The target was a nuclear transport factor 2 family protein from Alphaproteobacteria: MIIEEIRAAIAAKSSALVRRSADDLAALIHPDFLLVTAGGKALTKADYIDVAVRGKFVYHDQQVRELEVRLFGTTAVANMLQDDQYTIEGREVAETFYGLSIFTYVDGRWLWAASQTMLPKSP

The starting binder was a 117-residue nanobody, numbered here sequentially along its chain: QVQLVESGGGLVQAGGSLRLSCAASGITVSDNSMAWYRQDPGKQRALVARIFRSGTLKYDDSVKGRFTISRDNAKNTVHLQMNSLKPEDTAVYYCNARVFREKKKYWGQGTQVTVSS

The site lay mainly on the target's strands, where acidic Asp61, Asp83 and Glu92 sat among His60, Gln63, Gln85, Thr87 and Ala94. The nanobody met it with its three binding loops: Ser33 in CDR1; Arg50, Phe52, Arg53, Ser54, Thr56 and Lys58 in CDR2; and Arg98 and Phe100 in CDR3. All structures and binding outcomes described here came from computation, and none was measured. Each candidate was built on the running best, initially the starting binder, and compared with it.

## Candidate 1: positions 53 and 54

Our model suggested that mutating arginine 53 to histidine and serine 54 to tyrosine severely hindered recognition of the target. Arg53 had formed salt bridges with the target's Asp61 and Asp83, while Ser54 had hydrogen-bonded to its Asp61 and His60 backbone. The variant had no reliable placement. Lost charge or added bulk could each have been responsible, and neither mutation was kept.

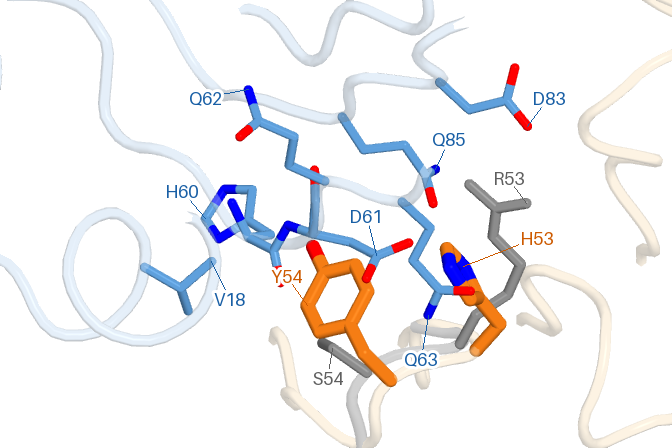
Arginine 53 to histidine and serine 54 to tyrosine, overlaid on the earlier pose near His60, Asp61 and Asp83, with old side chains gray, new ones orange and target residues blue. The close-ups each come from a single predicted structure, whose polar contacts are dashed; the description keeps to bonds found in a majority of the models.

## Candidate 2: positions 54 and 100

Serine 54 to valine with phenylalanine 100 to histidine likely made the nanobody a much looser binder. Valine lacked serine's hydrogen-bonding hydroxyl, and histidine put a more polar ring where Phe100 had rested against the target's Asp83, Gln85 and Ala94. No trustworthy complex emerged, and the pair was dropped with the two effects unseparated.

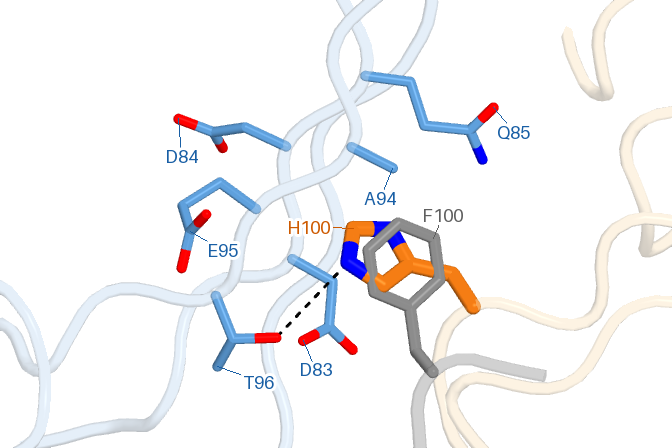
Phenylalanine 100 to histidine, with the target's Asp83, Gln85 and Ala94.

## Candidate 3: positions 31 and 101

With aspartate 31 mutated to threonine and arginine 101 to lysine, predicted binding resembled that of the running best. Neither residue at 31 made lasting contact, and both at 101 only grazed the target's Arg65. The binder's Lys58 lost a hydrogen bond to the target's Thr87 at no evident net cost. These peripheral mutations were not carried forward.

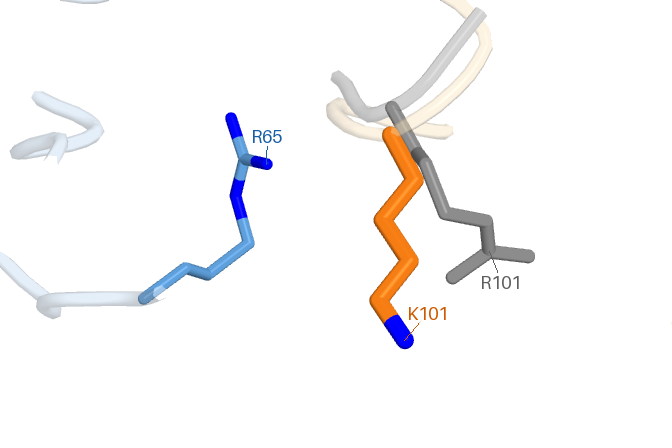
Arginine 101 to lysine, beside the target's Arg65.

## Candidate 4: position 52

The model suggested that phenylalanine 52 to leucine greatly impaired recognition. Phe52 had lain against the target's His60, Asp61 and Gln85, and without it the binder could not be placed with confidence. Leucine is also hydrophobic, so the ring's size or flat shape probably mattered. Phenylalanine stayed.

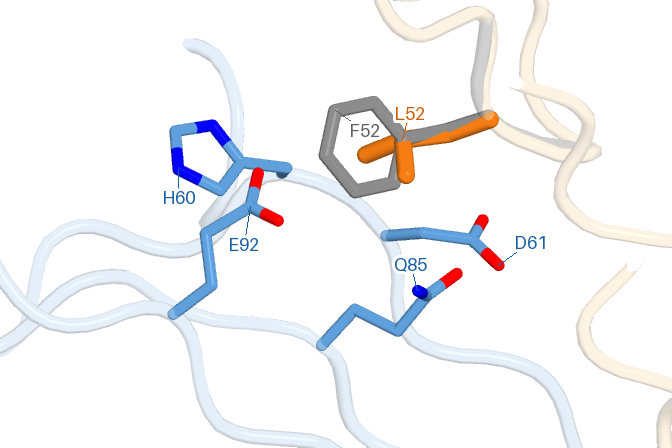
Phenylalanine 52 to leucine, overlaid on the earlier pose near the target's His60, Asp61 and Gln85.

## Candidate 5: positions 50 and 100

Arginine 50 to threonine with phenylalanine 100 to tryptophan left the binder, by prediction, neither tighter nor looser. Thr50 gave up the salt bridge to the target's Glu92, while Trp100 covered the same three residues as phenylalanine. Elsewhere, the binder's Ser54 lost contact with the target's Asp61, and Lys58 traded its bond to the target's Thr87 for packing against His60. Both mutations may have been harmless, or they may have offset each other. Neither was adopted.

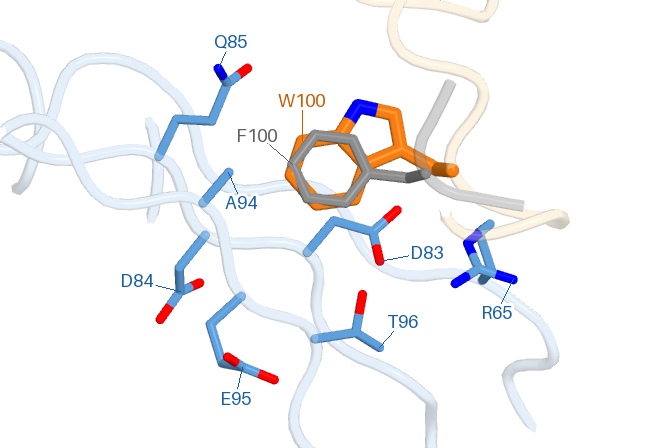
Phenylalanine 100 to tryptophan, with the target's Asp83, Gln85 and Ala94.

## Candidate 6: position 53

Computed binding by the arginine 53 to threonine variant trailed far behind that of the running best. Arginine had paired with the target's Asp61 and Asp83 and lain along Gln63. Short, neutral threonine offered neither the reach nor the charge, which plausibly explained why no convincing complex formed. Arginine was retained.

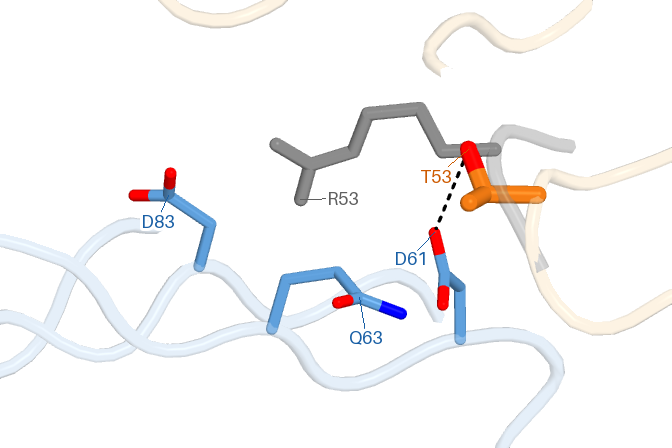
Arginine 53 to threonine, with the target's Asp61, Gln63 and Asp83.

## Candidate 7: position 56

Our model suggested that threonine 56 to serine did not appreciably affect recognition. Serine preserved the hydrogen bond to the backbone of the target's His60 but no longer packed against that residue. Threonine's methyl group therefore seemed to contribute little. With nothing gained, the running best stood.

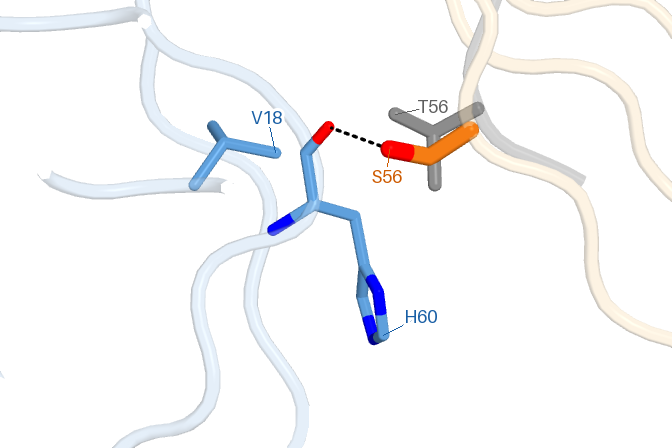
Threonine 56 to serine, near the target's Val18 and His60.

## Candidate 8: position 100

Phenylalanine 100 to methionine was predicted to make the nanobody a tighter binder. Methionine kept the packing against the target's Asp83, Gln85 and Ala94 and extended it to Glu95. A flexible, nonpolar chain may have followed this surface more closely than a rigid ring could. The candidate became the running best.

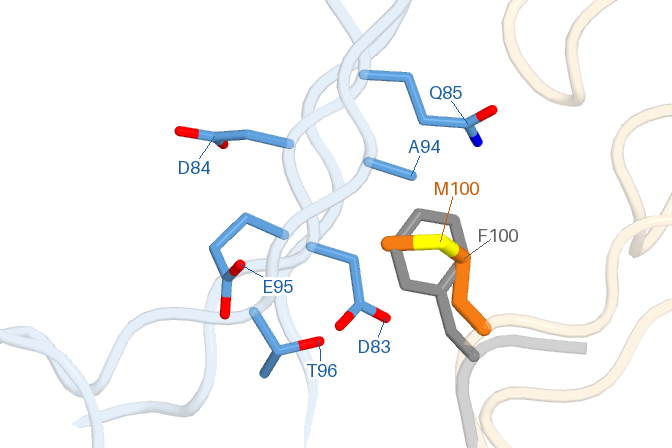
Phenylalanine 100 to methionine, with the target's Asp83, Gln85, Ala94 and Glu95.

## Candidate 9: position 52

Modelled binding by the phenylalanine 52 to asparagine variant fell far short of the running best's. A small polar amide replaced the ring that had spanned the target's His60, Asp61 and Gln85, and the binder's position became uncertain. Hydrogen-bonding capacity was apparently no substitute for a broad packing surface, and the mutation was discarded.

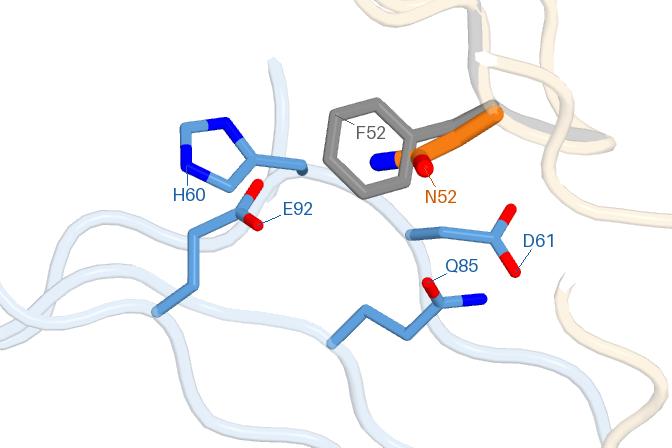
Phenylalanine 52 to asparagine, overlaid on the earlier pose near the target's His60, Asp61 and Gln85.

## Candidate 10: position 52

The model indicated that phenylalanine 52 to leucine, now alongside Met100, sharply hindered recognition. Once again no dependable complex was found. The gain in CDR3 evidently could not make up for removing the ring from the target's His60 and Gln85, so Phe52 remained.

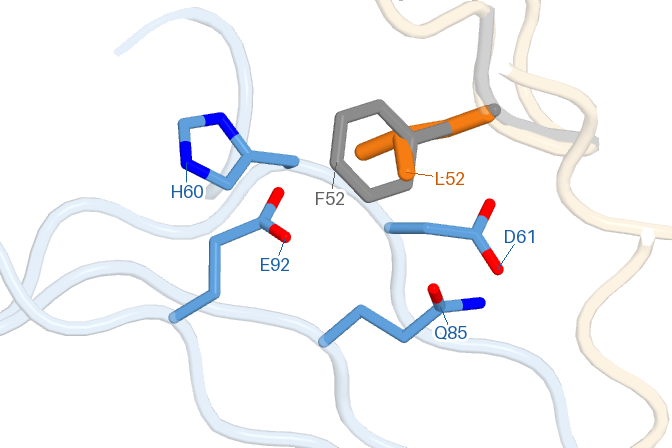
Phenylalanine 52 to leucine, overlaid on the earlier pose beside the target's His60, Gln85 and Glu92.

## Candidate 11: positions 33 and 52

Serine 33 to asparagine with phenylalanine 52 to leucine was expected to give a far looser binder. Ser33 had hydrogen-bonded to the target's Gln85, which Phe52 also touched, and the variant had no credible placement. Because Leu52 alone had been equally disruptive, this said little about Asn33. Both were set aside.

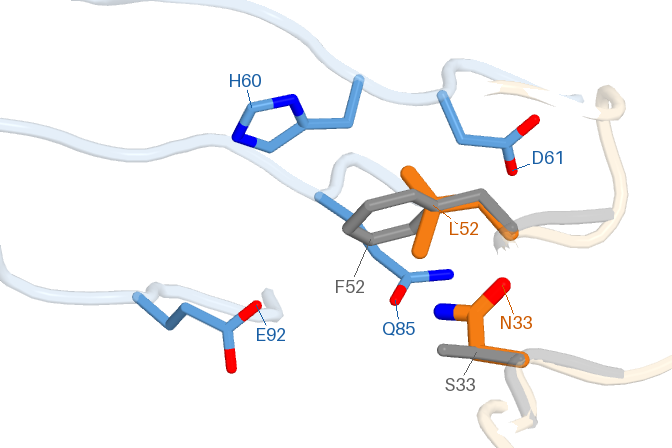
Serine 33 to asparagine and phenylalanine 52 to leucine, overlaid on the earlier pose near the target's His60 and Gln85.

## Candidate 12: position 56

Predicted binding by the threonine 56 to aspartate variant lagged far behind that of the running best. No reliable complex formed. Threonine and serine had both bonded to the backbone of the target's His60, but aspartate's carboxylate cannot donate a hydrogen bond as a hydroxyl can. It may also have been repelled by the target's nearby Asp61. Threonine was kept.

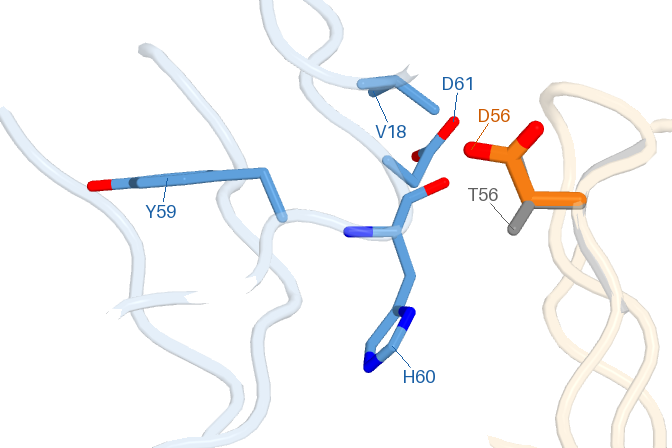
Threonine 56 to aspartate, overlaid on the earlier pose near the target's Val18, His60 and Asp61.

## Candidate 13: position 54

Our model suggested that serine 54 to threonine enhanced recognition. Threonine kept the hydrogen bond to the target's His60 backbone and the packing against Asp61, though the bond from the binder's backbone to Asp61 disappeared.

Other binder residues shifted too. Arg53 gained packing against the target's Asp61 and a hydrogen bond to its Gln63, and framework Leu47 reached its Glu92. Meanwhile Phe52 lost contact with Asp61, Thr56 stopped packing against His60, and Lys58 lost its salt bridge to Glu92. Adding a methyl while keeping the hydroxyl may have seated the loop better. This became the running best.

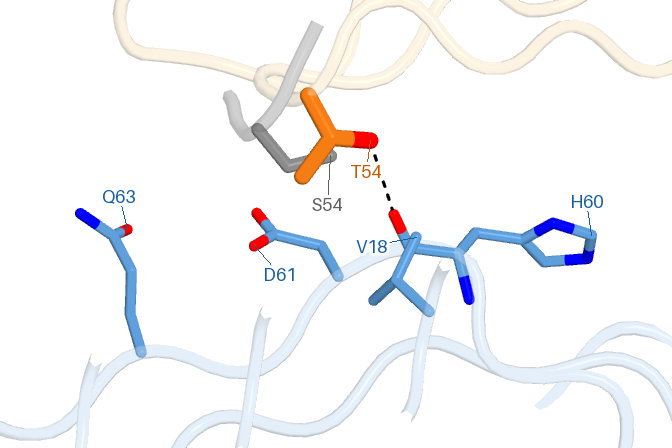
Serine 54 to threonine, with the target's His60, Asp61 and Gln63.

## Candidate 14: position 53

Arginine 53 to histidine likely made the nanobody a far looser binder. Histidine still touched the target's Gln63 but lost the hydrogen bond to it, along with the salt bridge and packing against Asp61. The binder's Phe52 regained contact with Asp61, which did not compensate. Shorter and mostly uncharged, histidine seemed unable to do arginine's job, and it was rejected.

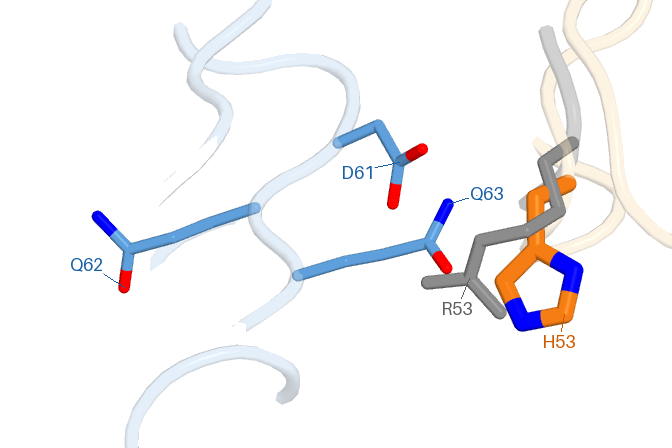
Arginine 53 to histidine, with the target's Asp61 and Gln63.

## Candidate 15: position 101

Computed binding by the arginine 101 to phenylalanine variant trailed that of the running best. Arg101 had by now come to lie against the target's Arg65, like charge beside like, and phenylalanine kept the packing without the repulsion. Those contacts did not explain the decline, although the binder's Ser33 also lost its hydrogen bond to the target's Gln85. Arginine stayed.

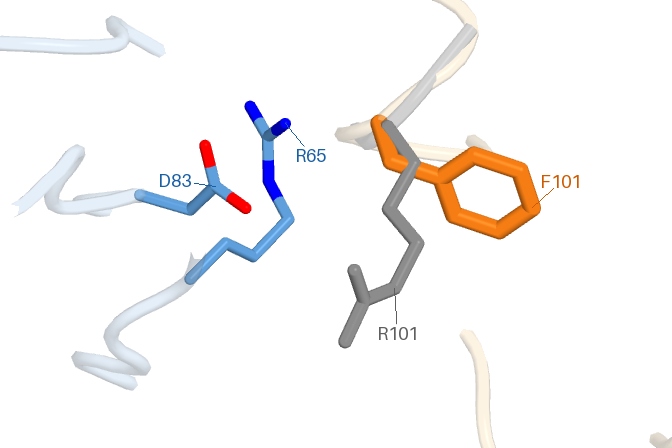
Arginine 101 to phenylalanine, with the target's Arg65 and Asp83.

## Candidate 16: position 98

The model suggested that arginine 98 to leucine hindered recognition. In the running best, Arg98 had hydrogen-bonded to the target's Gln85 and packed against Ala94, whereas leucine only brushed them. The binder's Lys103 gained a salt bridge to the target's Glu95, but Leu47 and Thr56 lost their contacts with the target's Glu92 and His60 backbone, respectively. Arginine's length and polar tip both appeared useful, and it was retained.

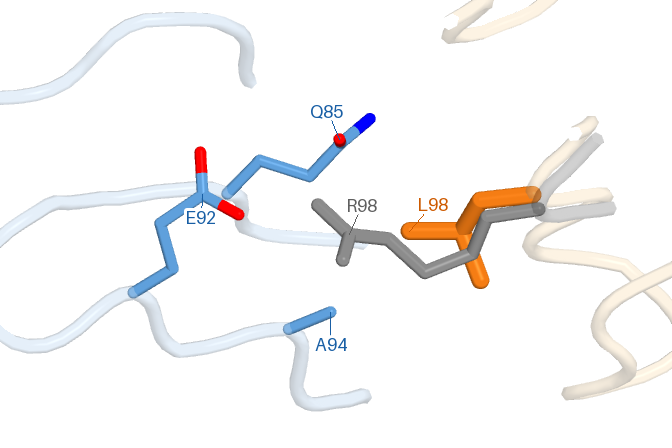
Arginine 98 to leucine, with the target's Gln85, Glu92 and Ala94.

## Candidate 17: positions 52 and 56

Phenylalanine 52 to proline with threonine 56 to leucine was predicted to loosen binding greatly. The pair removed both the ring against the target's His60 and Gln85 and the hydroxyl bonded to the His60 backbone. Proline may also have distorted the loop. The binder found no convincing position, neither mutation could be singled out, and both were dropped.

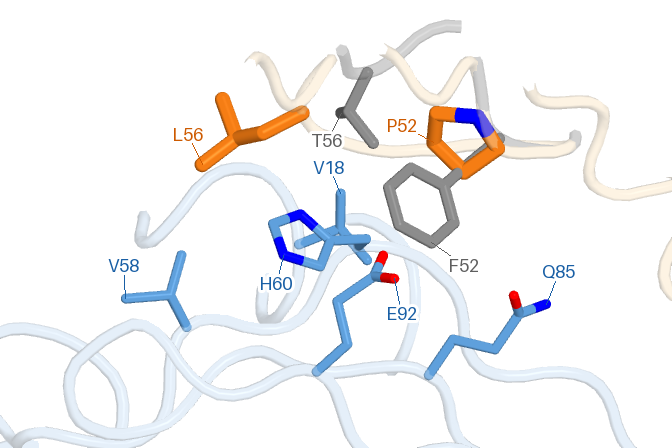
Phenylalanine 52 to proline and threonine 56 to leucine, overlaid on the earlier pose near the target's Val18, His60 and Gln85.

## Candidate 18: position 53

Modelled binding by the arginine 53 to phenylalanine variant fell far below that of the running best. A ring supplied bulk but could neither pair with the target's Asp61 nor hydrogen-bond to Gln63, and no confident placement resulted. As with threonine and histidine, the absence of a long, positive side chain was the probable cause. Arg53 remained.

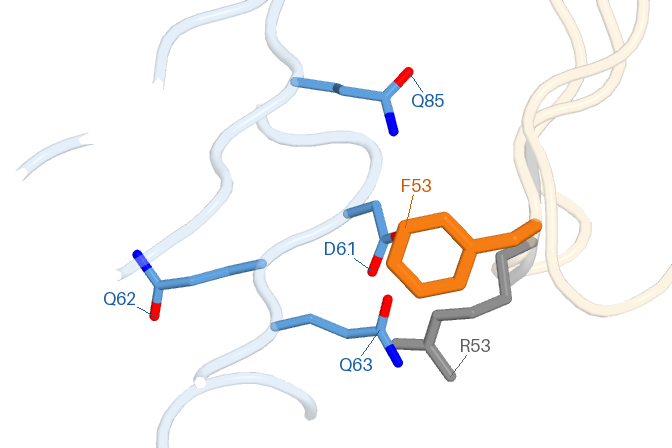
Arginine 53 to phenylalanine, overlaid on the earlier pose near the target's Asp61 and Gln63.

## Candidate 19: positions 33 and 58

Our model suggested that serine 33 to alanine with lysine 58 to isoleucine enhanced recognition. Ala33 gave up the hydrogen bond to the target's Gln85 and scarcely touched it. Lys58 had packed against the target's Thr87 and Glu92, while Ile58 lay against His60 and Glu92. The binder's Leu47 lost contact with Glu92. Since lysine's salt bridge was already gone, a compact nonpolar side chain may have suited the spot, but the credit could not be assigned to either mutation alone. Both were carried forward.

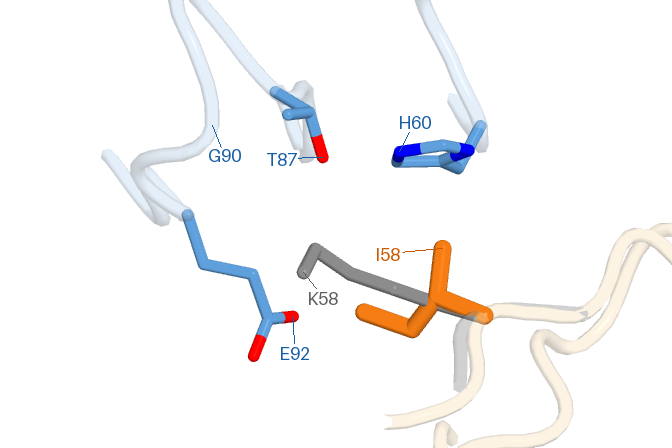
Lysine 58 to isoleucine, with the target's His60, Thr87 and Glu92.

## What the target wanted

The best design overall combined Ala33, Thr54, Ile58 and Met100. It had a confidently modelled interface and was predicted to bind far better than the starting nanobody: QVQLVESGGGLVQAGGSLRLSCAASGITVSDNAMAWYRQDPGKQRALVARIFRTGTLIYDDSVKGRFTISRDNAKNTVHLQMNSLKPEDTAVYYCNARVMREKKKYWGQGTQVTVSS

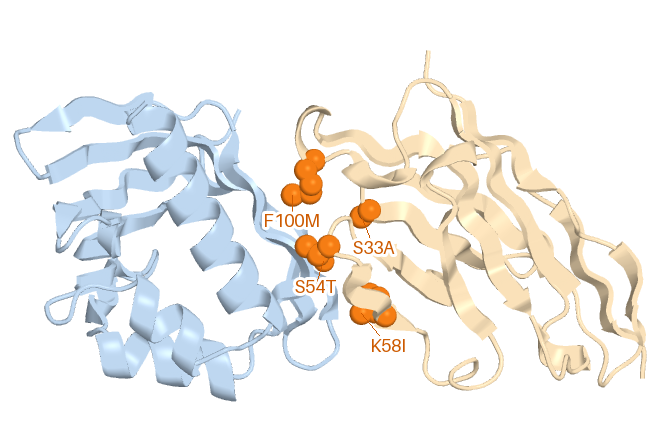
The final complex, with the target pale blue, the binder pale orange and the side chains that differ from the start as orange spheres.

The predictions favored an interface anchored by CDR2. Binder position 52 called for phenylalanine's broad ring against the target's His60 and Gln85, and position 53 for arginine's reach and charge toward its Asp61 and Gln63. Positions 54 and 56 suited small hydroxyl side chains bonded to the target's His60 backbone, with threonine preferred at 54 and either threonine or serine serving at 56. Isoleucine at 58 and alanine at 33 were favored as a pair. The binder's Arg50 kept its salt bridge to the target's Glu92, though it was never tested alone.

In CDR3, the predictions favored arginine at 98, which in the final design touched the target's Gln85, Glu92 and Ala94, and flexible methionine at 100, lying across its Asp83, Gln85, Ala94 and Glu95. They argued against smaller side chains at binder position 52, short or neutral ones at 53, aspartate at 56, leucine at 98 and phenylalanine at 101.